# Fitting a minibinder to cytidine deaminase

This site on cytidine deaminase from Paracoccaceae poses a mixed chemical problem. Aromatic rings and prolines offer nonpolar surface, but they lie among charged side chains and loop backbone that need polar partners. A binder has to cover the first kind of surface without stranding the second.

Target sequence: MSLKAAATAVRLNAHAPYSNFQVGAAIRAASGQVYVGCNVENVAYPEGTCAEAGAIAAMVAAGETRLTEVFVIADCPSPIPPCGGCRQKLAEFGAGDVTVTLATIDGHEQETTIGDLLPGKFDASHMDRS

Starting binder, a helical minibinder of 89 residues: GKYRREYEKYAENPMKAYSYLSYALPKAPPDDEDFLEAVRDSFRRVGEQAGAERFARRYERKFRRAFRRGDKFRAYDYFDEFMSHFFKF

Computed backbone of the complex, before any changes:
Amino acid sequence: MSLKAAATAVRLNAHAPYSNFQVGAAIRAASGQVYVGCNVENVAYPEGTCAEAGAIAAMVAAGETRLTEVFVIADCPSPIPPCGGCRQKLAEFGAGDVTVTLATIDGHEQETTIGDLLPGKFDASHMDRS
Amino acid sequence: GKYRREYEKYAENPMKAYSYLSYALPKAPPDDEDFLEAVRDSFRRVGEQAGAERFARRYERKFRRAFRRGDKFRAYDYFDEFMSHFFKF
């Protein structure tokens, strides 16, 4: 299954009653195995977890600690980068040149890397309009 | 204006609104009050929903000041920091 298909499917399971914003993530481990996660919100908002953290948790629970590709999908008008905490979580397990694809359910995609997302700054050039 | 009109399509869903406004941010002129009003409404809605109205007003002022001086990266950082405090995505 492609990362896109896996992330698209898992997004539908997200527990996001407070934002109404379901996010799906899929990562490929160095083994080639795919792991998935979706956001899990909490009534105490800061206690929620992002989709990427869920995918990483699944990867590490399976005994793997290196990721080589990331795909994230949400229902939004244009792709958005992971939140700052999620960017840092990805960086713990993936090299700076690891591809991160940010997608919307209506087919917009933006490709970036873990390194370009860190050190924690959003660059408006990631929102390619040229 | 066009920023306010497009924002209104998403205003009831704070994360979709954030997606649009972040997309629009690099394109909006520093003195675009239509854009700033949309951003202000977005901060207000999240603040009300989360019971954090004073916190939301503080971050909106930080955003607005950075945006007006043309510091789009700093403005985005304030918006991202605010949204990330409440929503994990």
């Amino acid at each position: 299954m492609s990362l896109k298909a896996a992330a698209t499917a898992v997004r539908l399971n997200a527990h996001a009653p407070y934002s109404n914003f379901q996010v799906g993530a899929a990562i490929r481990a160095a083994s080639g195995q795919v792991y998935v996660g979706c956001n899990v919100e909490n009534v105490a908002y800061p206690e929620g977890t992002c989709a990427e953290a869920g995918a990483i948790a699944a990867m590490v629970a399976a005994g793997e600690t290196r990721l080589t590709e990331v795909f994230v999908i949400a229902d939004c008008p244009s792709p958005i980068p992971p939140c700052g905490g999620c960017r840092q979580k990805l960086a713990e397990f993936g090299a700076g040149d690891v591809t991160v694809t940010l997608a919307t359910i209506d087919g917009h995609e933006q490709e970036t890397t873990i390194g370009d997302l860190l050190p924690g700054k959003f660059d408006a050039s990631h929102m390619d309009r040229s | 204006g066009k920023y306010r009109r497009e924002y209104e399509k998403y205003a009831e869903n704070p994360m979709k609104a954030y997606s649009y406004l972040s997309y629009a941010l690099p394109k909006a002129p520093p003195d675009d009050e239509d854009f700033l009003e949309a951003v202000r409404d977005s901060f207000r809605r999240v603040g009300e929903q989360a019971g954090a109205e004073r916190f939301a007003r503080r971050y909106e002022r930080k955003f607005r000041r950075a945006f007006r001086r043309g510091d789009k990266f700093r403005a985005y950082d304030y918006f991202d920091e605010f949204m990330s405090h409440f929503f994990k995505f």

All structures and binding effects here are computed predictions, not measurements. Each step makes substitutions in the parent sequence, the best binder up to that point.

## The binder's C-terminal loop

Step 1. What does Tyr23Arg/Phe89Ala do to the binder's affinity for the target?

Result: It lowers predicted affinity, so the parent stays. Binder Tyr23, in helix 2, lies against target Ser78 and Met127, while the terminal Phe89 meets target Phe21, Ile80, Pro82 and Cys83. The variant cannot be placed reliably. Losing aromatic surface is a plausible cause, at either position or both.

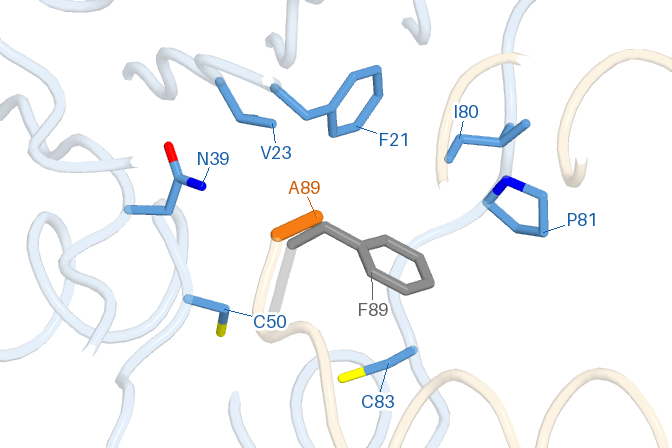
Phe89Ala near target Phe21, Ile80 and Cys83, with the old side chain gray, the new one orange and target residues blue. Here and below, any dashes link polar atoms that lie close in one sampled model; the text follows the consensus of the predictions, so the two can differ.

Step 2. Is Ala50Glu/Phe87Met worth making?

Result: Probably not, as binding is predicted to fall. Binder Ala50 in helix 3 and Phe87 in the C-terminal loop both touch target Tyr45, and Phe87 also reaches target Ser19. The variant's placement is uncertain. A carboxylate beside the tyrosine, or a flexible chain in place of a ring, may suit this patch poorly.

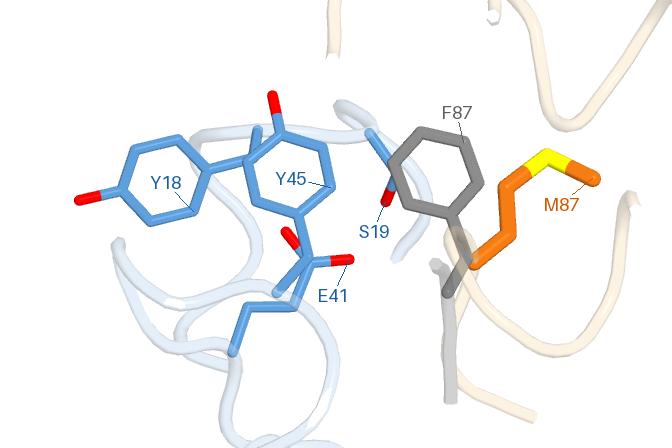
Phe87Met near target Tyr18, Ser19 and Tyr45, with the variant laid onto the earlier design's pose.

## Helix 5 and the N-terminal helices

Step 3. Does Phe73Arg/Tyr76Phe weaken or strengthen association with the target?

Result: It strengthens the modelled association and becomes the parent. In binder helix 5, Phe73 rests on target Phe122 and Asp123, whereas Arg73 keeps Phe122 and hydrogen-bonds to its backbone. Tyr76 touches Phe122, and Phe76 extends that contact to target Pro81 and Met127. Binder Ser84 also gains a hydrogen bond to the target's Gly84 backbone. Any of these changes may contribute.

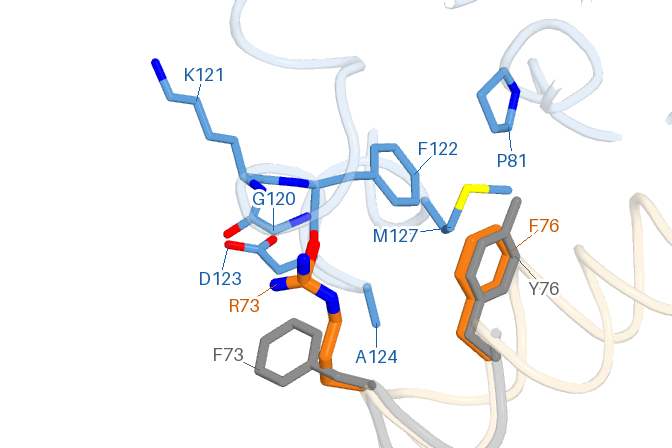
Phe73Arg/Tyr76Phe near target Pro81, Phe122, Asp123 and Met127.

Step 4. Does Tyr10Met/Met15Lys bind the target less or more avidly than the parent sequence?

Result: Far less avidly, by prediction. Binder Tyr10 in helix 1 covers target Pro77, and Met15 in helix 2 lies on target Phe21. No dependable pose emerges for the variant. Removing a ring from the proline or bringing a charge to the phenylalanine could each be costly.

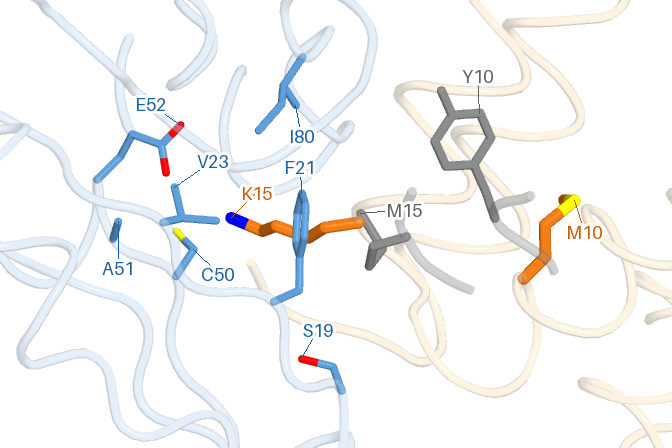
Met15Lys and Tyr10Met, with target Ser19, Phe21, Val23 and Ile80.

Step 5. Would Ser22Pro/Arg73Lys be preferred over the parent sequence for engaging the target?

Result: No, the parent is predicted to bind better. Binder Pro22, like the serine, touches target Met127. Lys73 stays on target Phe122 but lacks the arginine's backbone hydrogen bond. Binder Ser19 gains target Ile80 while losing Pro77 and its bond to the Ser78 backbone, perhaps because proline distorts helix 2.

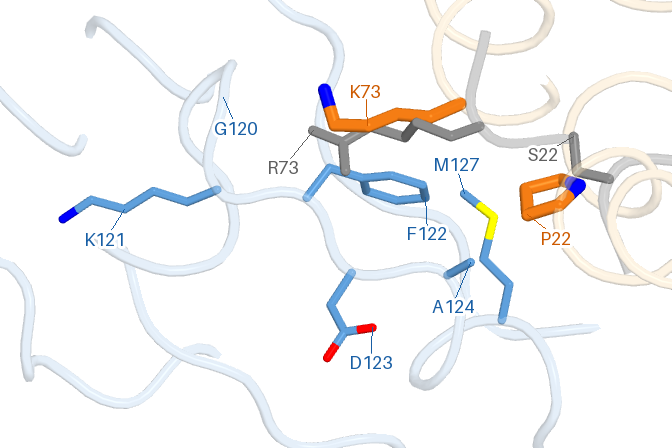
Arg73Lys and Ser22Pro near target Phe122, Asp123 and Met127.

Step 6. Does Arg73Gln/Phe86Tyr enhance binding?

Result: No, predicted binding is about the same, and the parent stays. In binder helix 5, Gln73 gives up the arginine's hold on target Phe122, and Phe76 loses that residue too. Tyr86 only grazes target Tyr45 and Pro46, where Phe86 rests on Tyr45. The contacts do not explain the tie, which suggests that Arg73's hydrogen bond is dispensable.

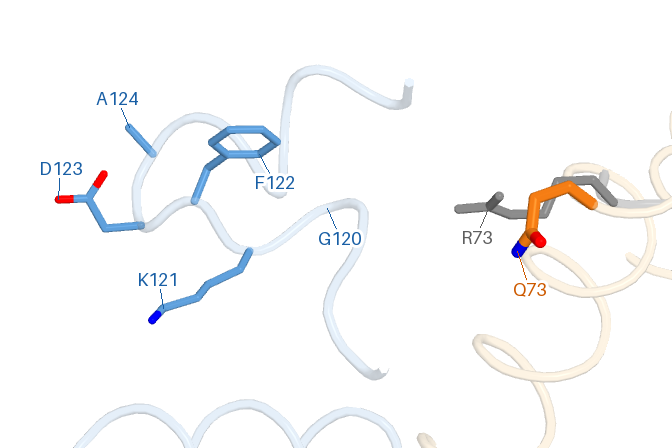
Arg73Gln near target Lys121, Phe122 and Asp123.

Step 7. What does Asp80Glu do to affinity?

Result: It raises predicted affinity and is carried forward. Binder Glu80, in helix 5, keeps the aspartate's salt bridge to target Arg87 and adds contact with target Cys83. Binder Phe87 picks up target Tyr18, and Phe89 forms a backbone-to-backbone hydrogen bond with Cys83, although it leaves target Phe21. Binder Ser84 loses its bond to target Gly84. The extra methylene probably preserves the charge pair while letting the C-terminal end settle better.

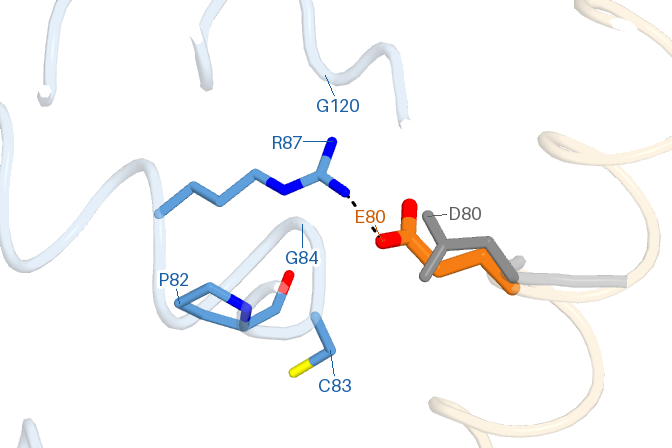
Asp80Glu near target Cys83, Gly84 and Arg87.

Step 8. Is Ala50His/Phe76Leu worthwhile?

Result: Not for binding, since little change is expected, and it is not kept. Binder His50 and Leu76 make no lasting contact, whereas Ala50 touches target Tyr45 and Phe76 touches target Phe122. Binder Gln49 also loses its hydrogen bonds to target Tyr18 and Tyr45, and Ser84 leaves target Cys83. Why these losses cost so little is unclear.

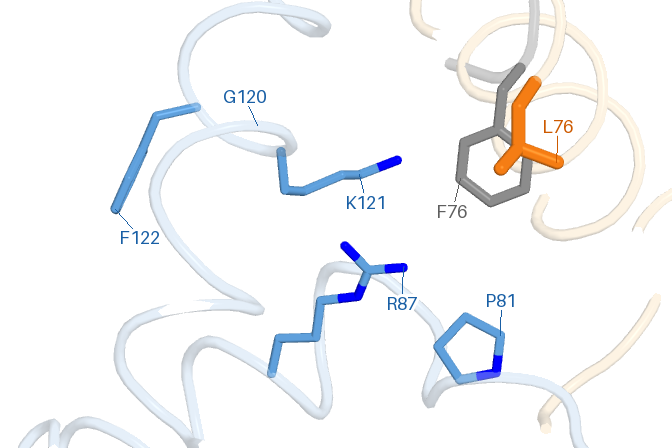
Phe76Leu near target Pro81, Arg87 and Phe122.

Step 9. Does Met15Asn/Lys16Glu weaken or strengthen the association?

Result: It greatly weakens the modelled association. In helix 2, binder Met15 covers target Phe21, while Lys16 lies along target Asp75 and Pro77 and forms a salt bridge with Asp75. The variant has no trustworthy pose. Glutamate would likely repel that aspartate, and asparagine offers Phe21 little nonpolar surface.

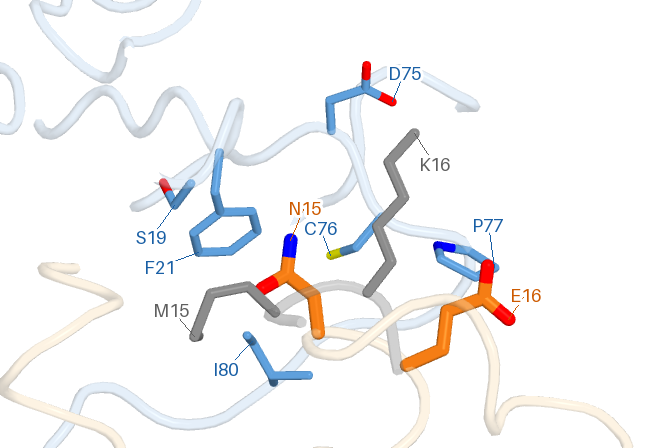
Met15Asn/Lys16Glu near target Phe21, Asp75 and Pro77.

Step 10. Does Ser22Arg/Asp77Ser bind less or more avidly than the parent?

Result: Less avidly, according to the prediction. Binder Ser22 has no stable contact in this parent, and Arg22 reaches target Pro81. Binder position 77, in helix 5, makes no lasting contact as either residue. Binder Phe87 loses target Tyr18, so the new reach may come at the expense of fit elsewhere.

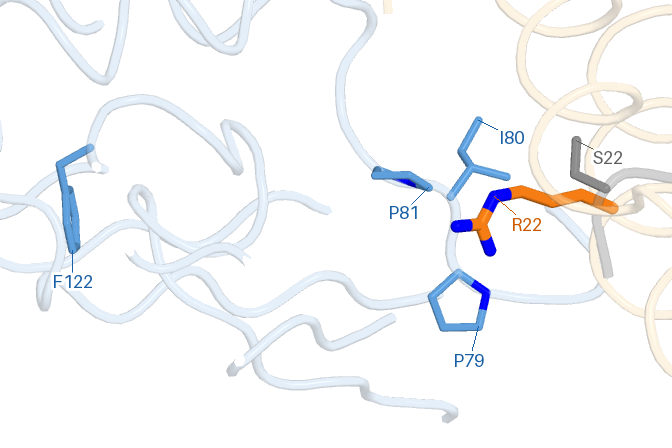
Ser22Arg near target Pro79, Ile80, Pro81 and Phe122.

## The target's Tyr18 and Tyr45

Step 11. Would Phe87Leu be preferred over the parent?

Result: No, the parent is predicted to bind far better. Binder Phe87 spans target Tyr18, Ser19 and Tyr45, and with leucine the binder cannot be positioned reliably. Because this substitution stands alone, the loss belongs to position 87. Leucine is also nonpolar, so the ring's size and flat shape probably matter, consistent with the methionine variant in step 2.

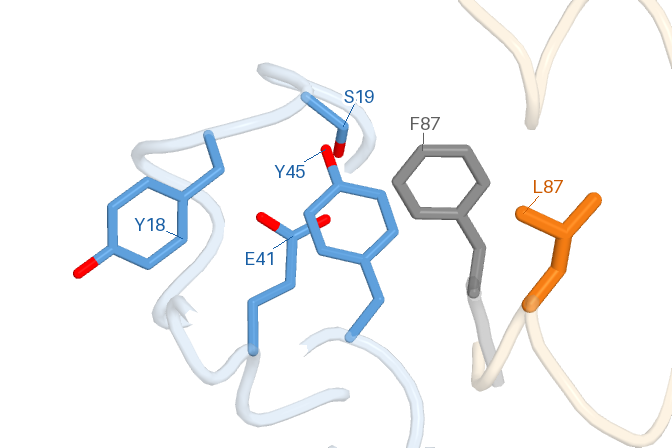
Phe87Leu near target Tyr18, Ser19, Glu41 and Tyr45.

Step 12. Does Ser22Thr/Gln49Arg enhance binding?

Result: No, it reduces predicted binding. Binder Gln49, in helix 3, hydrogen-bonds to the target's Tyr18 backbone and to Tyr45, while Arg49 merely brushes both residues. Thr22 adds only faint contact with target Ser78, Pro79, Ile80 and His126. The lost bonds may contribute, but step 8 loses them without evident cost, so they are not a full explanation.

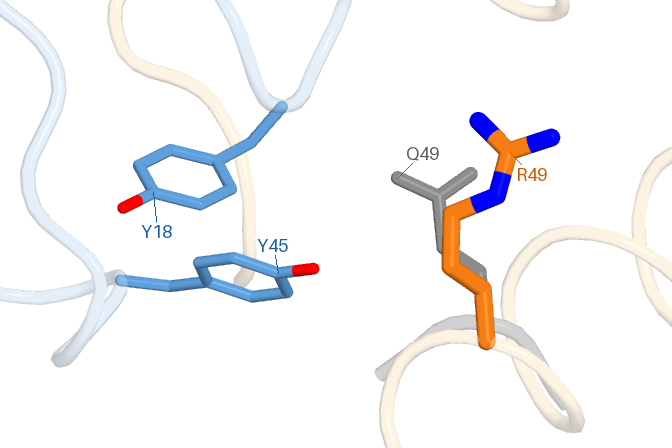
Gln49Arg near target Tyr18 and Tyr45.

Step 13. What does Ala50Phe/Phe89Tyr do to affinity?

Result: It raises predicted affinity, giving a new parent. Binder Phe50 keeps the alanine's contact with target Tyr45, now with a whole ring. Tyr89 meets target Phe21 and Cys83, giving up Phe89's contacts with Ile80 and Pro82 and its backbone bond to Cys83. Binder Lys88 gains a backbone hydrogen bond to target Asn39. Binder Gln49 loses its bond to Tyr45, Ser84 leaves Cys83, and Phe87 leaves target Tyr18. Better aromatic contact may outweigh these losses, though neither substitution can be credited alone.

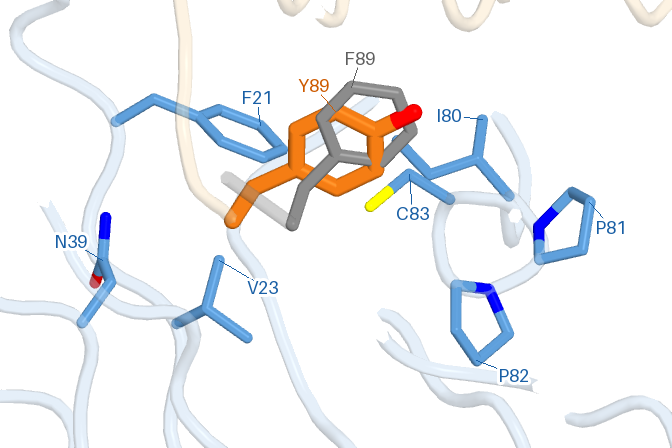
Phe89Tyr near target Phe21, Asn39, Ile80 and Cys83.

## Helix 2 and the edges of the interface

Step 14. Is Ser22Tyr/Lys27Leu worth adopting?

Result: Probably not, as binding is predicted to drop sharply. Binder Ser22 only skims target Met127, whereas Tyr22 rests on target Pro81 and Phe122. Binder position 27, also in helix 2, has no lasting contact either way, and Lys88 loses target Pro46. Added bulk might shift the binder, but the contacts do not account for so large a drop.

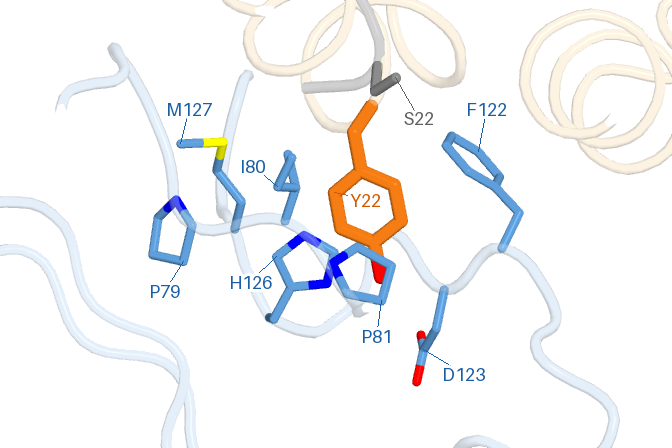
Ser22Tyr near target Pro81, Phe122 and Met127.

Step 15. Does Phe55Tyr/Lys72Arg weaken or strengthen the association?

Result: It strengthens the modelled association, and both substitutions are kept. Neither binder position, 55 in helix 4 or 72 in helix 5, holds a contact with the target before or after. Binder His85 newly touches target Tyr45. The effect is presumably indirect, perhaps through how the helices sit together.

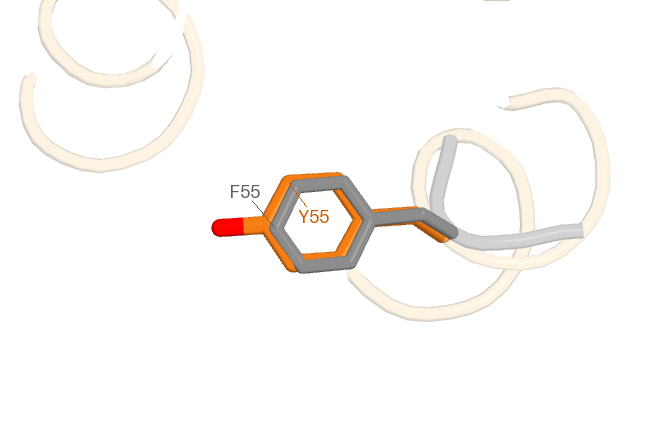
Phe55Tyr, with no target residue close enough to be drawn.

Step 16. Does Lys16Tyr/Lys88Arg bind less or more avidly than the parent?

Result: It is predicted to bind much less avidly. Binder Tyr16 keeps target Phe21 and Asp75 and adds Cys76 and Pro77, but a neutral hydrogen bond to Asp75 replaces the salt bridge. Arg88 reproduces the lysine's contacts with target Asn39, Pro46, Gly48 and Thr49. Binder Asn13 loses its hydrogen bonds to the backbone of target Ser19 and Asn20. Wider contact apparently cannot make up for the lost polar interactions.

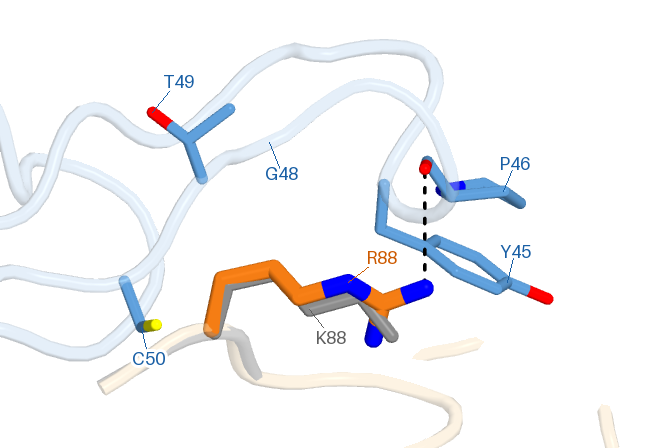
Lys88Arg near target Pro46, Gly48 and Thr49.

Step 17. Would Met15Gln/Gln49Trp be preferred over the parent?

Result: No, the parent is expected to bind much better. Binder Met15 lies on target Phe21, and Gln49 bonds to the target's Tyr18 backbone. The variant's pose is unresolved. As in steps 4 and 9, a more polar residue replaces Met15, though a bulky tryptophan at 49 could also be responsible.

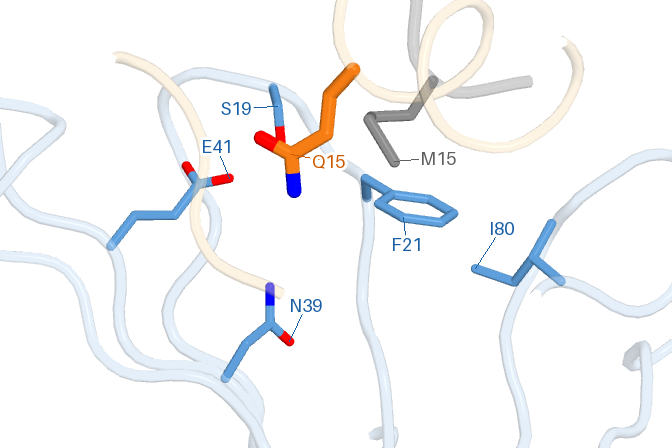
Met15Gln near target Ser19, Phe21 and Ile80.

## What this target wants

The best design comes from step 15 and carries Ala50Phe/Phe55Tyr/Lys72Arg/Phe73Arg/Tyr76Phe/Asp80Glu/Phe89Tyr. It is predicted to bind far better than the starting binder, and its interface is modelled with confidence.

Final binder: GKYRREYEKYAENPMKAYSYLSYALPKAPPDDEDFLEAVRDSFRRVGEQFGAERYARRYERKFRRAFRRGDRRRAFDYFEEFMSHFFKY

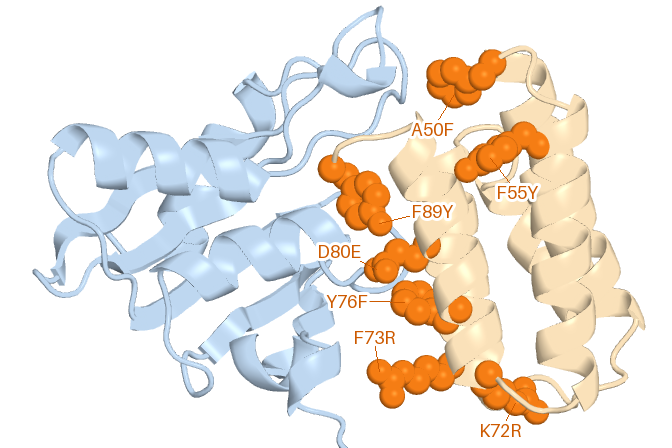
The final complex, with the target pale blue, the binder pale orange and side chains that differ from the start as orange spheres.

The clearest predicted preferences come from single substitutions. Binder position 87 favors phenylalanine over leucine beside target Ser19, and position 80 favors glutamate over aspartate opposite target Arg87.

The other preferences are inferred from pairs. The predictions favor aromatic rings at binder position 50, against target Tyr45, and at 89, against target Phe21, Ile80, Pro82 and Cys83. They favor a nonpolar Met15 on target Phe21, a positive Lys16 opposite target Asp75 and a small serine at 22. The best design also retains Tyr10 on target Pro77, Tyr23 on target Ser78, and hydrogen bonds from Asn13 and Gln49 to target backbone. Binder positions 73, 76 and 86 appear more tolerant.

On this evidence, avoid aliphatic replacements at binder position 87, polar ones at 15, loss of the positive charge at 16, and proline or extra bulk at 22, even when a substitution adds contacts.